Student: A phenylalanine on one of the target's strands sits amid this site, touched by both helices of an 84-residue minibinder. The target is a Lachnospiraceae protein, the Defence against restriction A C-terminal domain-containing protein.

Target sequence: MKLYKYYTLRRPPAPGAIPMEGIFHVRDFNGCKLCKRIMNTAWGLALYTRRLEPEEIRQYELAYGGKVEEAR

Starting binder: SKQVIKLLKETLQFFRKMQKDGQKEYLKVKKANKAAGGNPKLEKELKTMEKYMKETNRTINKLKRMLAREKKAEAKEQKKKKKQ

Backbone model:
């Protein structure tokens, strides 16, 4: 299973702060943390079963964090 | 996969907690609006909350189905291993 990782740049991940279609996993960092992979700070991450549209990424202020291969 | 099952269970717990907390907040705002005799700003907030509650419920149901499918696949894999 391929999962697509996005970091939340401005606020913790929650309904209204992230797209819900295709959501697989959510992690709240419980604060703002430096994430070197995206060269930015982040409040959390979300994993999706689909890539998000560029408009969704812009609207929700997300940063793409790469693909995650799940062992299956 | 046991890892996928674990991740889905954690995600379900996350959204169920949000659903429960959101329902409490919704009722609080609804009471405040009734006490105010109908406040346009509170009514707009209530409609927004209703939208997110519906989205959260749909997401929980999708996650339940994904978890059920993954558990069934794991059980089938374990049965296959015992037969070999």
């Amino acid at each position: 299973m391929k999962l697509y990782k996005y970091y939340t740049l401005r606020r913790p991940p929650a309904p209204g702060a992230i797209p819900m279609e295709g959501i697989f996993h959510v992690r709240d960092f419980n604060g703002c943390k430096l994430c070197k992979r995206i060269m930015n700070t982040a409040w959390g991450l979300a994993l999706y079963t689909r890539r998000l549209e560029p408009e969704e990424i812009r609207q929700y202020e997300l940063a793409y964090g790469g693909k995650v291969e799940e062992a299956r | 996969s046991k890892q996928v099952i674990k991740l889905l269970k954690e995600t379900l717990q996350f959204f169920r907690k949000m659903q429960k907390d959101g329902q409490k907040e919704y009722l609080k705002v609804k009471k405040a609006n009734k006490a105010a005799g109908g406040n346009p700003k509170l009514e707009k907030e209530l409609k927004t909350m209703e939208k997110y509650m519906k989205e959260t419920n749909r997401t929980i149901n999708k996650l339940k189905r994904m978890l059920a499918r993954e558990k069934k696949a794991e059980a089938k894999e374990q049965k296959k291993k015992k037969k070999q």

How do they meet?

Tutor: All structures and binding effects here are computed estimates, untested by experiment. On binder helix 1, Val4, Leu7 and Leu8 surround that residue, target Phe24. Binder Thr11 hydrogen-bonds to its backbone and to target His25, while binder Phe15 covers target Pro15, Met20, Ile23 and Val26. From helix 2, Met66 also reaches target Phe24.

Student: What does the substitution L7E do in the first round?

Tutor: It ranks lower than the start, which is retained. Binder Leu7 lies against target Phe24 and His25, and a charged carboxylate probably suits those rings less well. The variant cannot be placed reliably, so its contacts are unknown.

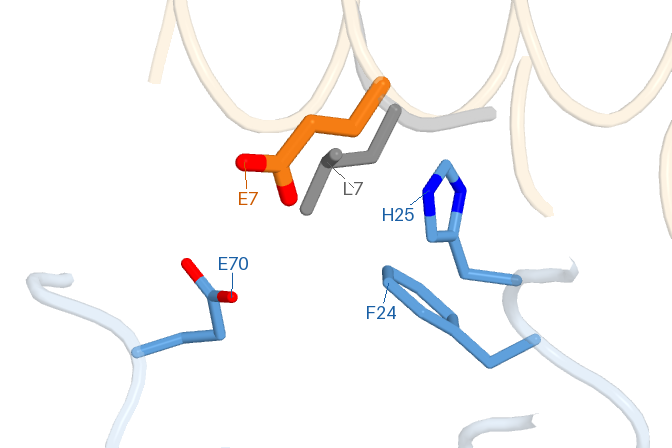
L7E overlaid on the earlier pose, with the old side chain gray, the new one orange, and target Phe24, His25 and Glu70 blue. Only one of the repeated predictions is pictured each time, with dashes for its possible hydrogen bonds; the text follows the consensus of the predictions, so the two can differ.

Student: What about Y52N with K62R, on helix 2?

Tutor: The pair is predicted to stabilize the complex and becomes the best design so far. Binder Asn52 only grazes target Pro15 and Gly16, where tyrosine rested. Binder Arg62 trades lysine's salt bridge with target Glu21 for contact with Gly22 and Ile23, including a hydrogen bond to the Ile23 backbone. Arginine's branched tip may suit this loop, though neither substitution is tested alone.

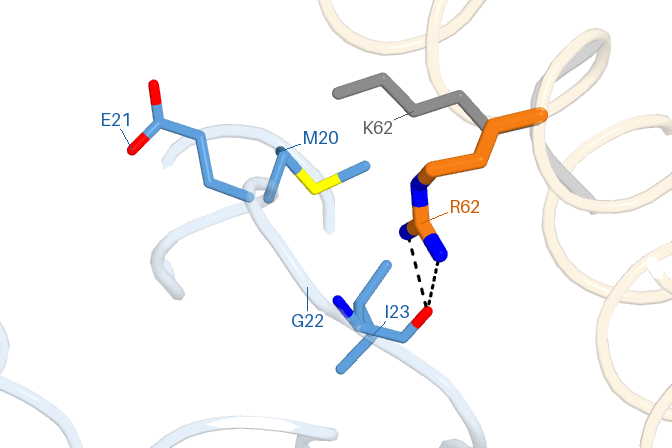
K62R beside target Met20, Glu21, Gly22 and Ile23.

Student: And L8R, F14L, N52S and E70Y together?

Tutor: The calculation strongly disfavors them. Binder Leu8 and Phe14 had covered target Phe24 and Val26, while the other two positions made only glancing contact. Disturbing that nonpolar cover may be the cost, but there is no dependable pose to check.

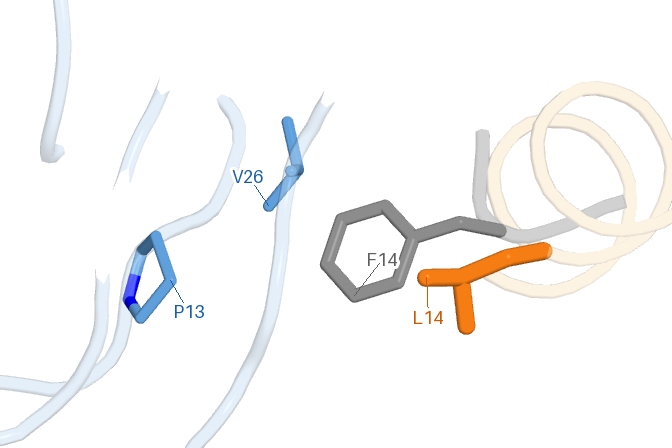
F14L overlaid on the earlier pose, with target Pro13 and Val26.

Student: How does L12I fare on helix 1?

Tutor: It ranks far higher and is carried forward. Neither leucine nor isoleucine here touches the target consistently, so the contacts don't explain the gain. Branching nearer the backbone might adjust how the binder's helices fit together.

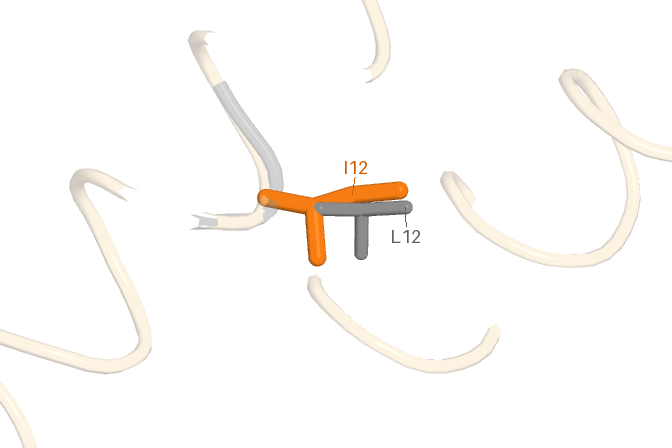
L12I, with no target residue near enough to draw.

Student: What comes of F15I, N52H, E55S and L63P?

Tutor: That set is far inferior by the score, and its placement is uncertain. Isoleucine offers less surface than binder Phe15 for the nonpolar patch around target Met20, and proline may distort helix 2. Binder Asn52 and Glu55 had also touched target Pro15 and Met20, so the cause cannot be singled out.

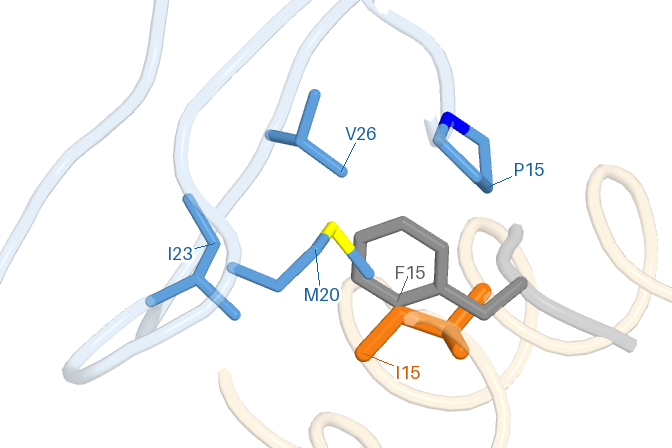
F15I overlaid on the earlier pose, with target Pro15, Met20, Ile23 and Val26.

Student: Suppose the substitutions are L8F, F15W, M18K and E55N?

Tutor: They are predicted to destabilize the complex greatly. Binder Phe8 adds target Met1, Trp15 adds a hydrogen bond to the target's Phe24 backbone, and Asn55 stays on target Met20. However, binder Lys18 loses methionine's hold on target Ala14 and Pro15, and binder Ser1, Val4 and Leu7 each lose an interaction. The larger rings may displace helix 1.

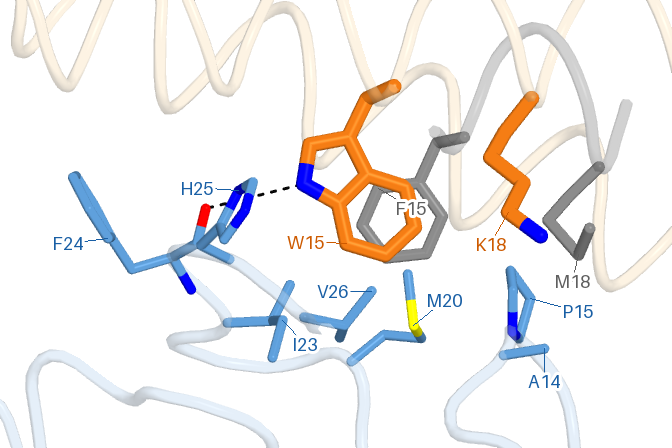
F15W and M18K with target Ala14, Pro15, Met20, Ile23, Phe24 and Val26.

Student: What does L7E do on the best design so far?

Tutor: Here it ranks far lower. Binder Glu7 keeps leucine's contacts with target Phe24 and His25 but sits near target Glu70, suggesting repulsion between negative charges. Binder Asn52 also slips off target Pro15.

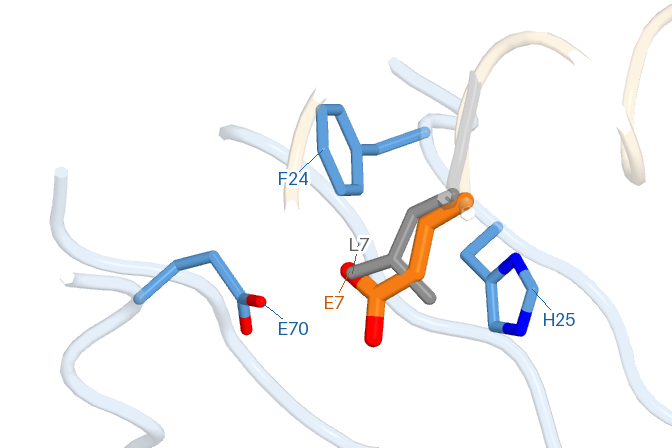
L7E near target Phe24, His25 and Glu70.

Student: How about a round of M18W, K44A, E55D and T59A?

Tutor: The calculation favors it, making this the best design so far. Binder Trp18 keeps target Pro15 but not Ala14, Asp55 still meets target Met20, and Ala59 only brushes that methionine. Binder position 44 has no steady contact either way. Elsewhere, binder Arg62 loses a hydrogen bond to the target's Met20 backbone, while binder Leu63 settles onto target Phe24. Smaller side chains may let helix 2 reseat, but the credit belongs to the group.

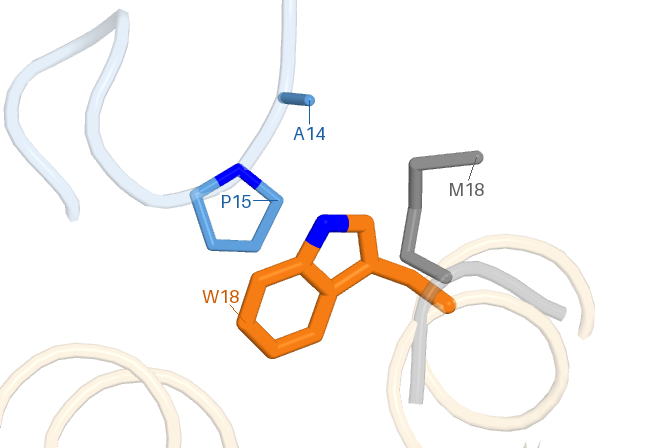
M18W beside target Ala14 and Pro15.

Student: And L63V alone?

Tutor: By the score it is much inferior. Binder Val63 leaves target Phe24 and merely skims Ile23, probably for lack of reach. Binder Trp18 gains contacts, but binder Phe15 and Thr56 lose target Pro15.

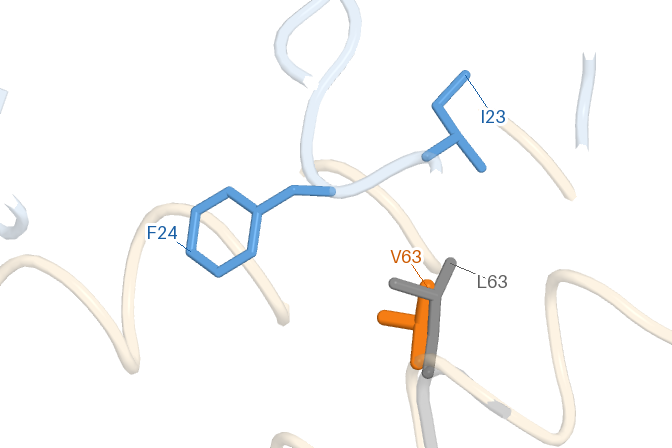
L63V with target Ile23 and Phe24.

Student: What happens with T11Q and R62S?

Tutor: A large destabilization is predicted. Binder Gln11 still hydrogen-bonds to target His25, but its backbone partner shifts from target Phe24 to Val26. Binder Ser62 loses arginine's bonds to the backbone of target Gly22 and Ile23. Either disruption could be responsible.

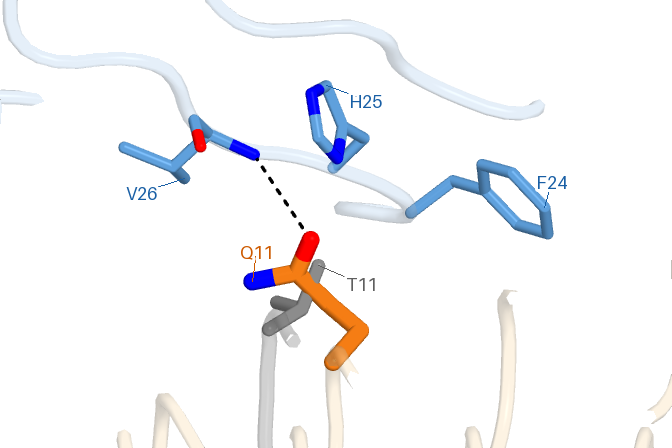
T11Q alongside target Phe24, His25 and Val26.

Student: And T11S with W18Q?

Tutor: The ranking is about level, so the pair isn't adopted. Binder Ser11 loses target His25 but preserves the hydrogen bond to the Phe24 backbone, and binder Gln18 still rests on target Pro15. A short hydroxyl side chain may be enough at position 11.

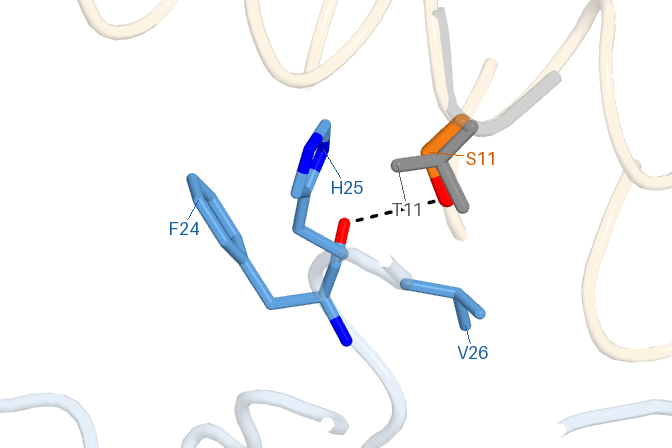
T11S alongside target Phe24, His25 and Val26.

Student: Where does L63T land?

Tutor: Far lower than the best design so far. Like valine, threonine gives up target Phe24 for a faint touch on Ile23. Since one is nonpolar and the other polar, their shared short, branched shape is the likelier problem.

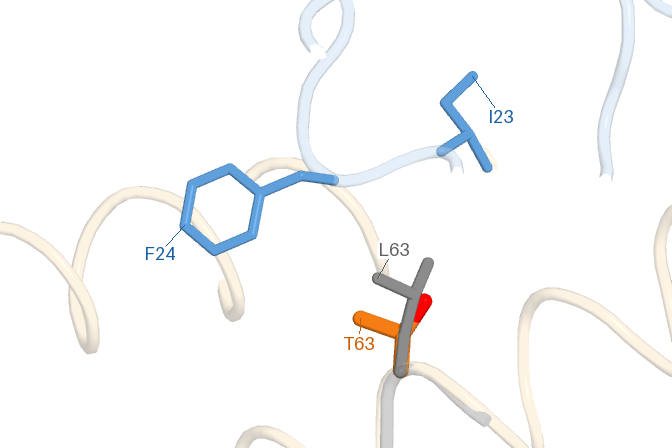
L63T with target Ile23 and Phe24.

Student: What is the effect of F14G on helix 1?

Tutor: The score is essentially unchanged, and phenylalanine stays. Glycine gives up the contact with target Val26, while binder Trp18 spreads onto target Pro13 and Ala14, and binder Ser1 hydrogen-bonds to target Glu70. These gains may offset the missing ring and the packing lost elsewhere.

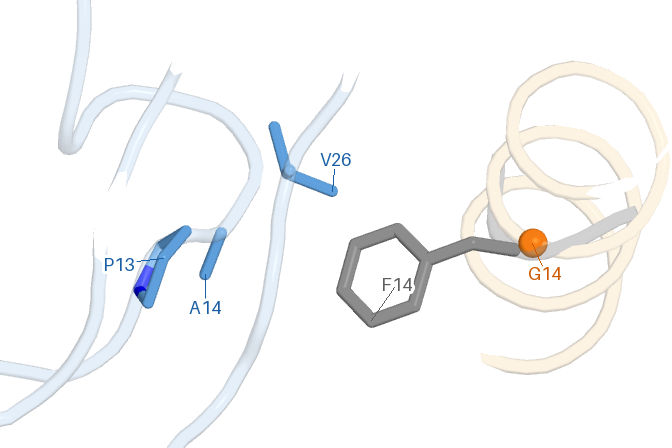
F14G near target Pro13, Ala14 and Val26.

Student: How do L7S and F15Y do?

Tutor: They are heavily disfavored by the calculation. Binder Ser7 still touches target Phe24 and hydrogen-bonds to His25, but no longer packs against the histidine. Binder Tyr15 loses target Ile23. Each brings a hydroxyl to a largely nonpolar contact, which may be costly at either position.

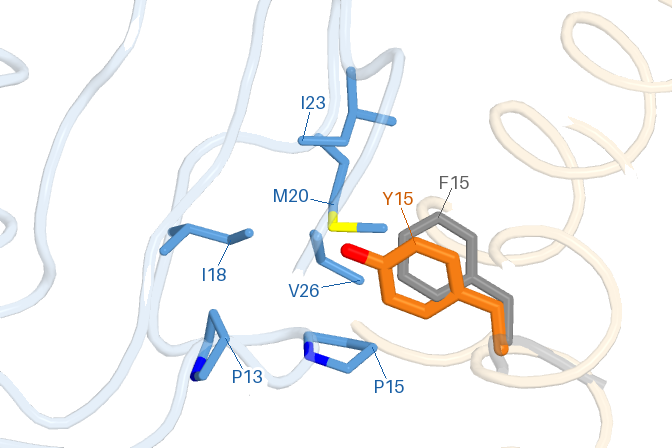
F15Y among target Pro13, Pro15, Ile18, Met20, Ile23 and Val26.

Student: What of F15M, L63N, E70D and A73S?

Tutor: This variant ranks much lower. Binder Met15 retains only target Ile23 from the patch that phenylalanine covered, and binder Asn63 hardly reaches target Phe24. Binder positions 70 and 73 lose their light touch on target Arg72. Reduced nonpolar packing is a plausible cause.

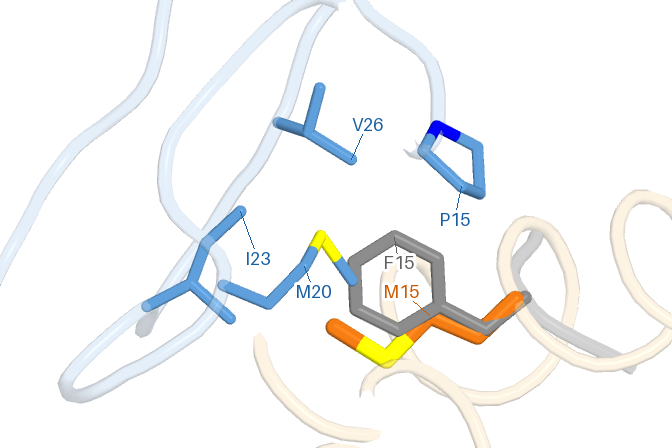
F15M with target Pro15, Met20, Ile23 and Val26.

Student: And S1D, V4L, L7A and E70R?

Tutor: Together they are predicted to destabilize the complex markedly. Binder Leu4 keeps target Phe24 and adds target Glu70, but binder Ala7 and Thr11 no longer pack against Phe24. Binder Asp1 has no lasting contact, and binder Arg70 just brushes target Met1. Uncovering the ring may outweigh the added contact.

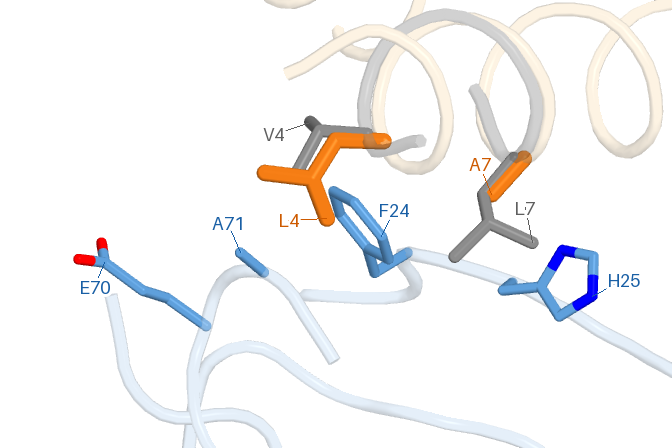
L7A and V4L with target Phe24, His25, Glu70 and Ala71.

Student: What does V4Q with M66Y give?

Tutor: A design that is inferior by the score. Both positions still meet target Phe24, and binder Tyr66 adds target Thr49. However, binder Thr11 switches its backbone partner from target Phe24 to Val26, which may signal a less suitable alignment along the strand.

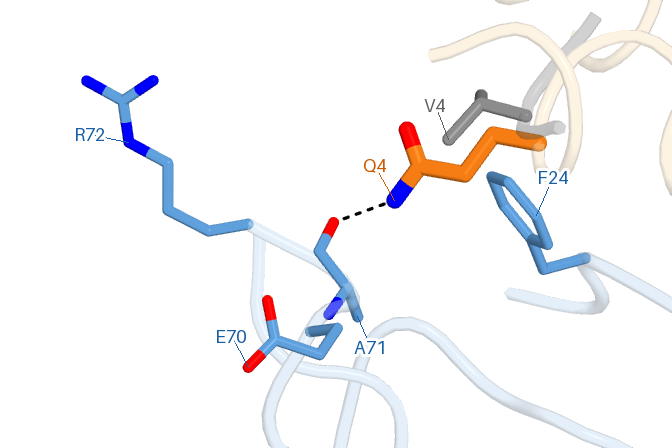
V4Q near target Phe24, Glu70, Ala71 and Arg72.

Student: How does a round of S1L, E10D, T56G and L63K turn out?

Tutor: It is strongly disfavored, with no trustworthy pose. Binder Glu10, Thr56 and Leu63 had contacted target His25, Pro15 and Phe24 respectively, while binder Ser1 was peripheral. Lysine would put charge beside the phenyl ring, and glycine could loosen helix 2, but both explanations are conjecture.

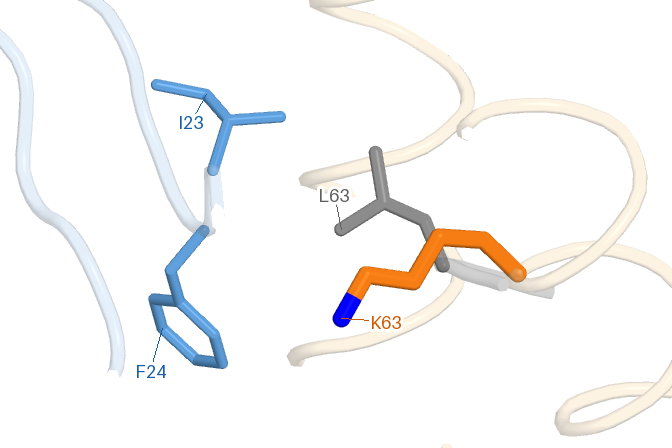
L63K with target Ile23 and Phe24.

Student: Which design is best overall?

Tutor: The one carrying L12I, M18W, K44A, Y52N, E55D, T59A and K62R. It ranks far higher than the start, and its interface is predicted with confidence.

Its sequence: SKQVIKLLKETIQFFRKWQKDGQKEYLKVKKANKAAGGNPKLEAELKTMEKNMKDTNRAINRLKRMLAREKKAEAKEQKKKKKQ

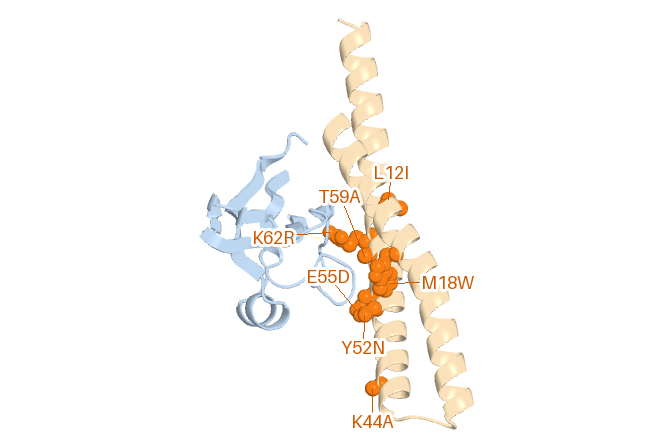
The final complex, with the target pale blue, the binder pale orange, and side chains that differ from the start as orange spheres.

Student: So what does this target want from a binder?

Tutor: The predictions favor a nonpolar collar around target Phe24, made of binder Val4, Leu7, Leu8, Leu63 and Met66. The clearest evidence is for leucine at positions 7 and 63. They also favor keeping binder Phe15 across target Pro15, Met20, Ile23 and Val26, although it is only ever replaced alongside other residues.

The preferred polar contacts use the target's backbone: a small hydroxyl side chain at binder position 11 for target Phe24, and arginine at 62 for target Gly22 and Ile23. Away from the interface, isoleucine is favored over leucine at binder position 12, while positions 14 and 18 appear to allow some variety.

The calculations argue against negative charge at binder position 7, short branched residues at 63, and combinations that uncover the nonpolar patch or disturb those backbone hydrogen bonds, even when they add contacts elsewhere.